The target was the DUF4326 domain-containing protein from Poribacteria bacterium.

Target sequence: MQTLRSDTDTLHTSDDGRYTIRVVKRQRTKPLPDGARYVGRPTALGSRFKLKDASDEARAATISTFAEDFADEGAWEPKRAERVAELLAELRETGELTLACWCAPKACHADVISEYLLTRA

Starting minibinder: QYEEEFEKFLSNGNGKELFEEFYEAYKEKYKGLSKELFARIFFEAYKENPDDDGDEIYDKAEEKLKEKAKSQ

Here is the predicted structure of the unmutated complex.
Amino acid sequence: MQTLRSDTDTLHTSDDGRYTIRVVKRQRTKPLPDGARYVGRPTALGSRFKLKDASDEARAATISTFAEDFADEGAWEPKRAERVAELLAELRETGELTLACWCAPKACHADVISEYLLTRA
Amino acid sequence: QYEEEFEKFLSNGNGKELFEEFYEAYKEKYKGLSKELFARIFFEAYKENPDDDGDEIYDKAEEKLKEKAKSQ
């Protein structure tokens, strides 16, 4: 997976270049961008692990904790498994996917989800 | 006034969409509480700090729901 962070978005691309996932920022005062799939709380793909502070270290630790939690597929609630399957199907069918979270373009749990999906596409 | 602001929050704008997502996610966990009470609690959390993002608003709203459920 290749990752490029811009001022506004994070772009993840599969190693073979066939699949792309864009992560965009959801804003509390604006509708979601058209075609964006929200993956924050309280959805089934939201991270329950909160940042301790605004530091890069806290962000990395929170994301790592989410990654460990997400890797345990046997522990997923049915709604999470269903949502992951839906997103994977969309990615496979169209070659692209847009995810929305609150943190983009900063690193966030949506990057972990993106890697999972691109690995399985 | 509070009631006017609350009605605006529910009738249009992105705040309503955030509330509907919150309600759908938590309604079964707190099914003894009315949708109107959910909406008022969420609105209180939404207003608390204009700099909060959606995750922060949802955390605050659920904390308030838990307190209400305990008082039931």

All structures and effects on binding described here were computed predictions, not measurements.

Once Y46F and D52S were introduced, the predicted interaction weakened, and the starting design remained the current lead. Both original residues had hydrogen-bonded through their backbones to target R28, and Y46 had also packed against it. The mutant could not be placed reliably on the target, so the cause was unclear.

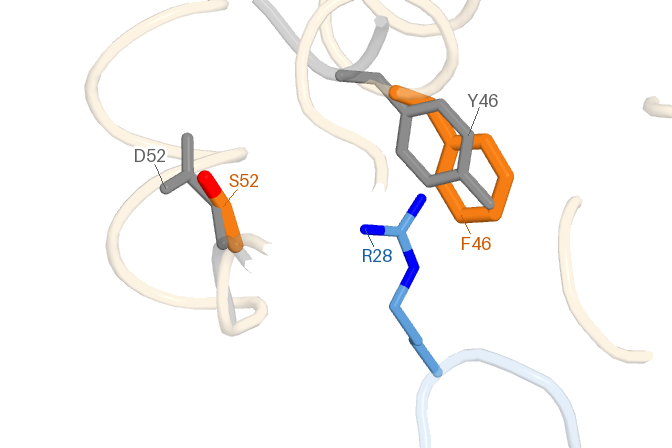
Y46F and D52S near target R28, with old side chains in gray, new ones in orange and target residues in blue. These views use one predicted model apiece and draw its polar contacts as dashes; the discussion ignores those that don't recur across predictions.

The L18M/D55Q mutant's predicted affinity rose above the current lead's, and both substitutions were carried forward. Q55, in helix 4, traded a salt bridge with target R41 for hydrogen bonds to that residue's backbone and to target Y38, while binder Y58 gained a hydrogen bond to target R26. M18 kept contact with target W102 but not R28. The amide, able to donate as well as accept hydrogen bonds, may have suited this site, although neither substitution was tested alone.

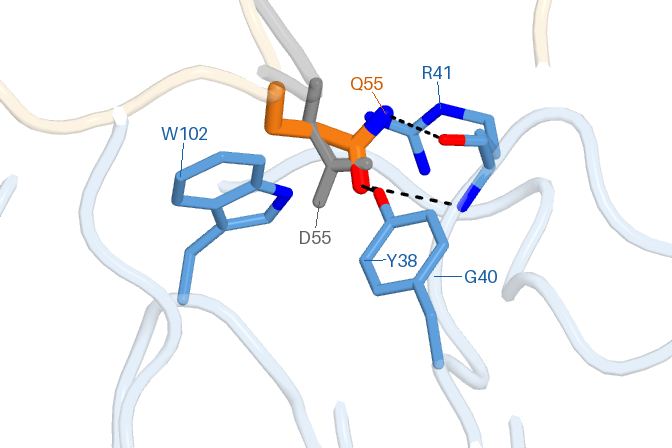
D55Q among target Y38, G40, R41 and W102.

If E17Y, A25L and D53N were made, the binder was expected to bind worse than the current lead. Y17 only grazed target R26 and L32, where E17 had formed a salt bridge with the first and a hydrogen bond to the backbone of the second. Positions 25 and 53 kept similar contacts, so the losses at 17 were a plausible contributor.

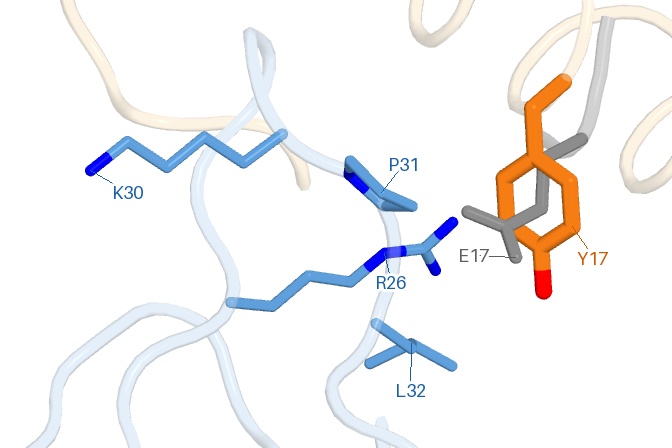
E17Y beside target R26, K30, P31 and L32.

With G54K, Q55W and I57Y installed, the mutant was modelled as an inferior binder. W55 rested against target R41, K50 and W102 but lacked the glutamine's hydrogen bonds. Y57 reached target W102, K54 found no steady partner, and binder E17 lost its salt bridge. Aromatic packing and new hydrogen bonds elsewhere apparently did not compensate.

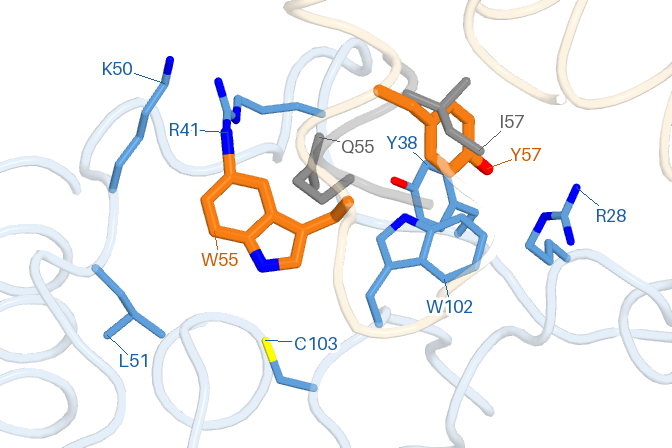
Q55W and I57Y with target R28, Y38, R41, K50 and W102.

By the model's reckoning, the N14Q/D52E/Y58E mutant was a weaker binder than the current lead. Q14 lost the hydrogen bonds to the target backbone at R28 and T29, perhaps because it was too long. E58 hardly reached target R41, whereas the tyrosine ring had covered target Y38, R41 and P42. A new backbone hydrogen bond from E52 to target R28 was seemingly not enough.

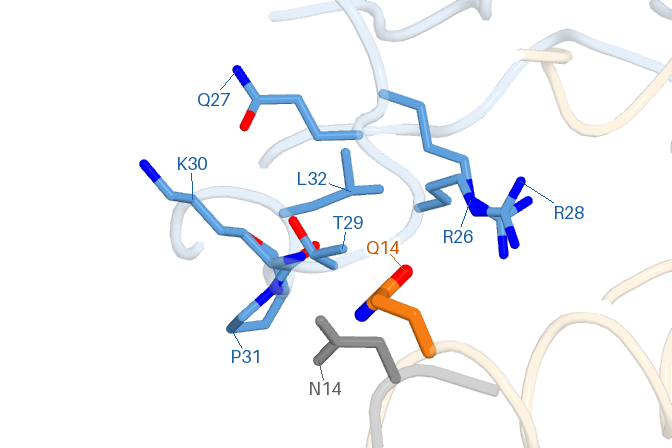
N14Q along the target loop from R26 to L32.

Once E17M, Y46L and D59E were introduced, the predicted interaction weakened sharply. In the current lead, E17 formed a salt bridge with target R26, Y46 lay against target R28, and D59 paired with target R41 and K50. No dependable binding mode emerged to show which change mattered.

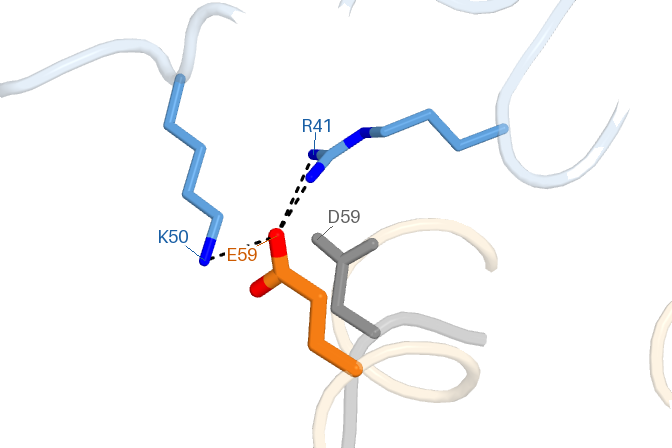
D59E near target R41 and K50.

The K31P/D51G/Y58F mutant's computed affinity sank below the current lead's, and its position on the target was uncertain. Binder K31 had made no steady target contact and D51 had only brushed target R28, while Y58 had hydrogen-bonded to target R26. Proline might have strained the binder's loop, but the contacts did not settle this.

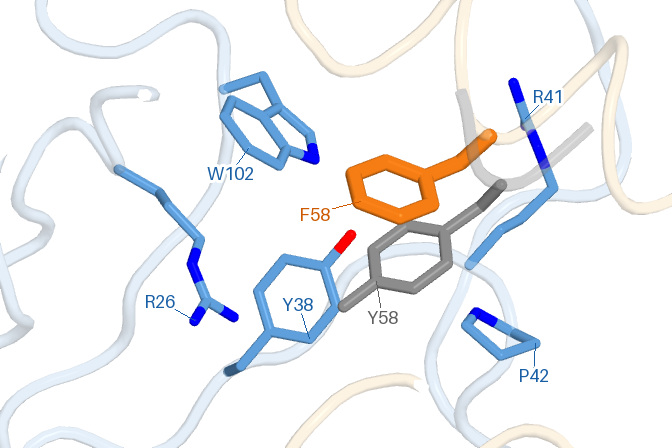
Y58F with target R26, Y38, R41, P42 and W102.

If D51G, D53N and Y58F were made, the binder was expected to bind better, and this mutant became the current lead. F58 gave up the hydrogen bond to target R26 but kept its ring contacts and added target W102, which N53 now also packed against. G51 stayed peripheral, and binder D59 lost its salt bridge with target K50. Since the previous mutant shared D51G and Y58F, the difference lay in omitting K31P, adding D53N, or both.

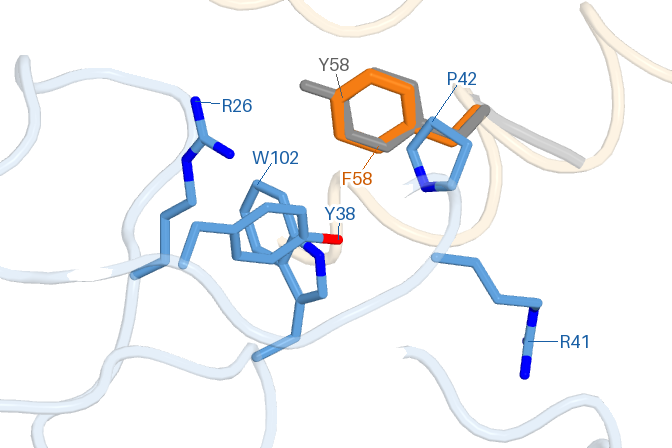
Y58F with target R26, Y38, R41, P42 and W102.

With E17R, G51A and F58N installed, the mutant was predicted to be a far inferior binder. R17 put a positive charge beside target R26, replacing a salt bridge with likely repulsion. N58 retained only target P42 from the patch the ring had covered, and binder Q55 lost its hydrogen bond to target Y38.

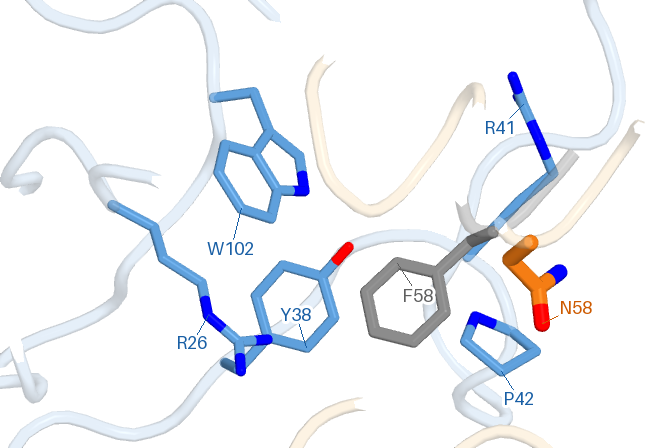
F58N facing target R26, Y38, R41, P42 and W102.

By the model's reckoning, the N14V/D52L/I57W mutant was much weaker than the current lead, with no trustworthy placement. Valine's side chain could not reproduce N14's hydrogen bonds to the target backbone, and tryptophan may have crowded target R28 where I57 had fitted. D52 had made only glancing contacts.

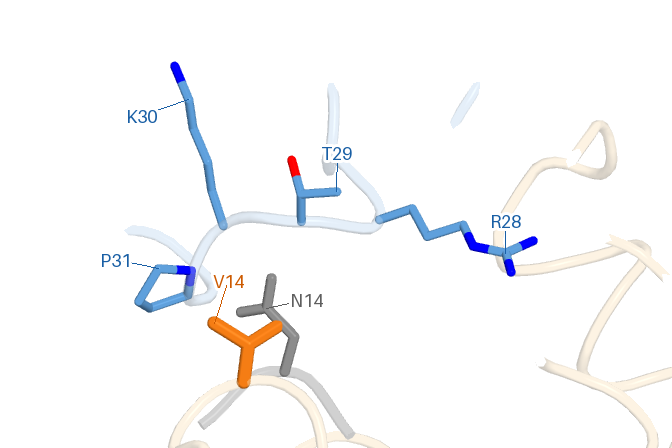
N14V beside target R28, T29, K30 and P31.

Once Y46F and Q55H were introduced, the modelled interaction weakened greatly, and the complex became uncertain. Y46 had supported target R28, and Q55 had hydrogen-bonded to target Y38 and the R41 backbone. Histidine may have fitted that geometry poorly, though the missing tyrosine hydroxyl could also have mattered.

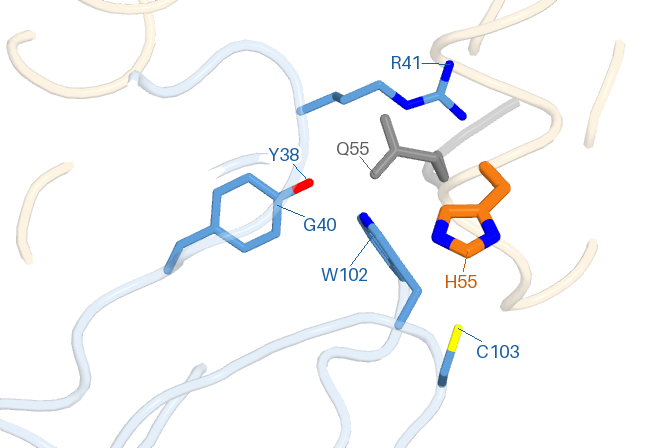
Q55H among target Y38, G40, R41, W102 and C103.

The N14Y/G32Q/F58Y mutant's predicted affinity fell below the current lead's. Y14 lay along the target loop without the asparagine's hydrogen bonds, and Q32 made no steady contact. Y58 regained its hydrogen bond to target R26, but both it and binder N53 lost their packing against target W102, possibly a poor exchange.

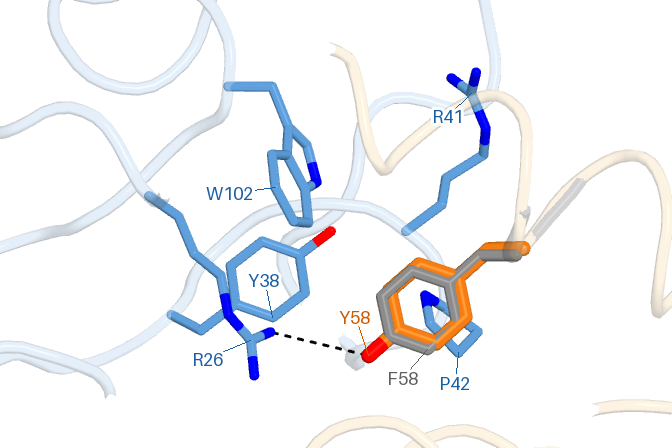
F58Y with target R26, Y38, R41, P42 and W102.

If M18D, Y46Q and G54I were made, the binder was expected to bind far worse, and no reliable arrangement was found. The substitutions put a charge where M18 had met target W102, added bulk where G54 had skimmed it, and removed the ring beside target R28. Any of these could have disrupted the fit.

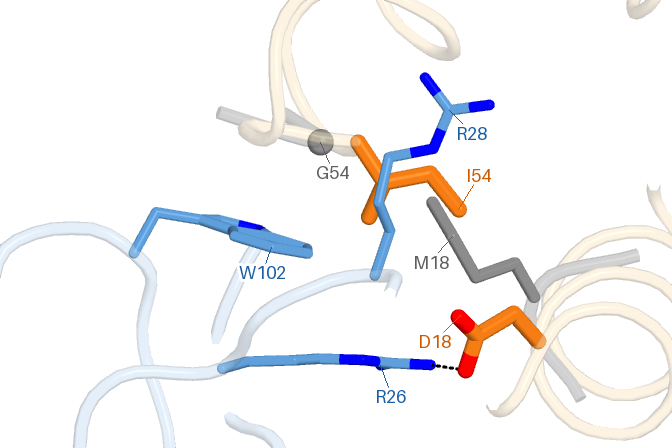
M18D and G54I near target R26, R28 and W102.

With Y46H, P50Y and Q55H installed, the mutant was computed to be a much poorer binder than the current lead. Positions 46 and 50 both lost their backbone hydrogen bonds to target R28. H55 still touched target W102 but made none of the glutamine's hydrogen bonds, so separate parts of the interface appeared to loosen together.

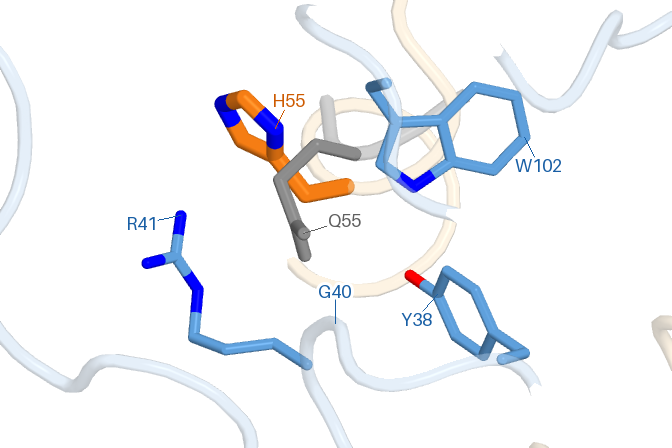
Q55H beside target Y38, G40, R41 and W102.

By the model's reckoning, the M18W/N49Y/Q55E mutant was far weaker than the current lead. E55 gained a salt bridge with target R41 but lost the hydrogen bond to target Y38, while Y49 kept its backbone bond to target R28. W18 spread over target R26, R28 and W102, and may have displaced binder I57 and F58, which lost contact with the latter two, respectively.

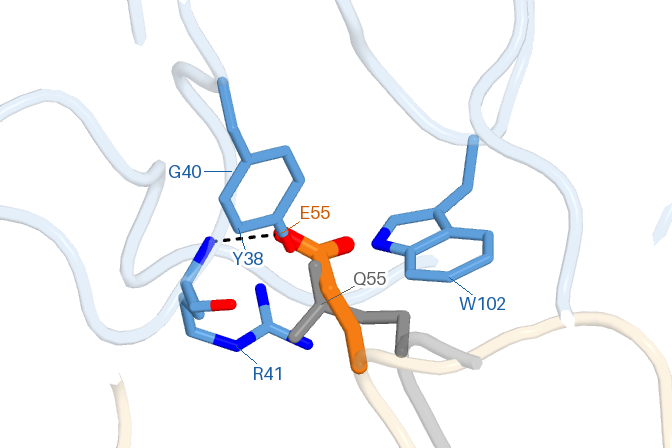
Q55E among target Y38, G40, R41 and W102.

Once G13E, E17Q and F42L were introduced, the predicted interaction strengthened, and the mutant became the current lead. E13 and Q17 both packed against target P31, and Q17 kept the hydrogen bond to the target L32 backbone while giving up the salt bridge with target R26. L42 had no steady target contact. The added packing may have outweighed contacts lost at binder N14, M18 and P50, but no substitution was isolated.

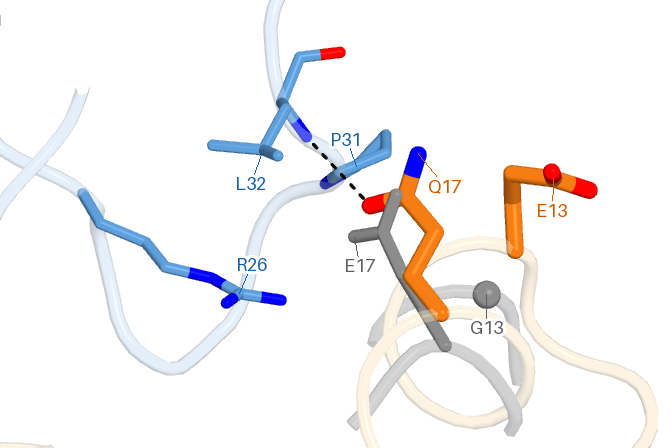
E17Q and G13E near target R26, P31 and L32.

The E13I/D52E/Q55R mutant's predicted affinity sank far below the current lead's, and the binder shifted on the target. R55 lost the glutamine's hydrogen bonds and sat near target R59, probably causing repulsion. I13 no longer reached target P31, E52 stayed marginal, and binder N14 and Y46 lost hydrogen bonds to target R28.

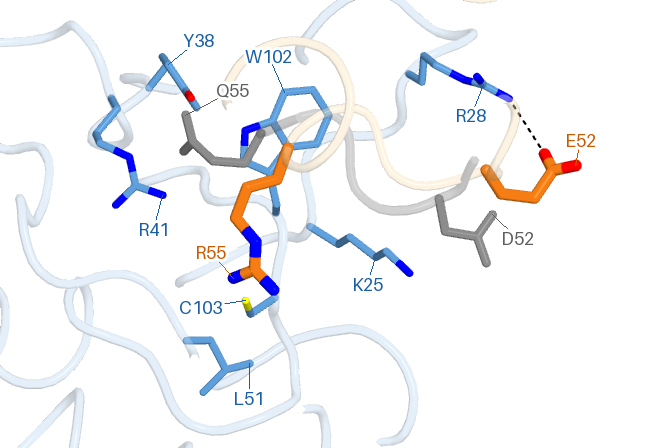
Q55R and D52E with target K25, R28, Y38, R41 and W102.

The best design carried G13E, E17Q, L18M, F42L, D51G, D53N, D55Q and Y58F. It was predicted to bind far better than the starting design, with a confidently modelled interface.

Final sequence: QYEEEFEKFLSNENGKQMFEEFYEAYKEKYKGLSKELFARILFEAYKENPGDNGQEIFDKAEEKLKEKAKSQ

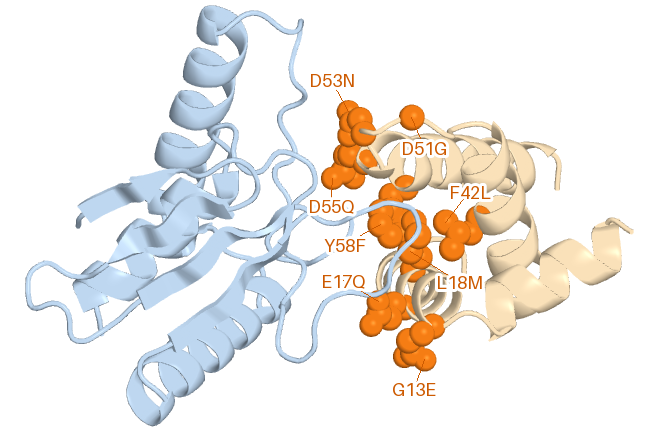
The final complex, with the target in pale blue, the binder in pale orange and side chains that differ from the start as orange spheres.

Overall, the predictions favored neutral amides that hydrogen-bonded to the target's loops: binder N14 to the backbone of target R28, Q17 to that of target L32, and Q55 to target Y38 and the R41 backbone. They also favored an aromatic ring at binder position 58, phenylalanine in the best design, across target Y38, R41, P42 and W102, and packing from positions 13 and 17 against target P31. Binder Y46, I57 and the N49 backbone held target R28, while acidic binder residues supplied salt bridges, E21 to target R26 and D59 to target R41 and K50.

The predictions disfavored positive charge at binder positions 17 and 55, smaller polar residues at 58, and every mutant that replaced N14, Y46 or Q55. Because substitutions always came in groups, these preferences were inferred from recurring patterns.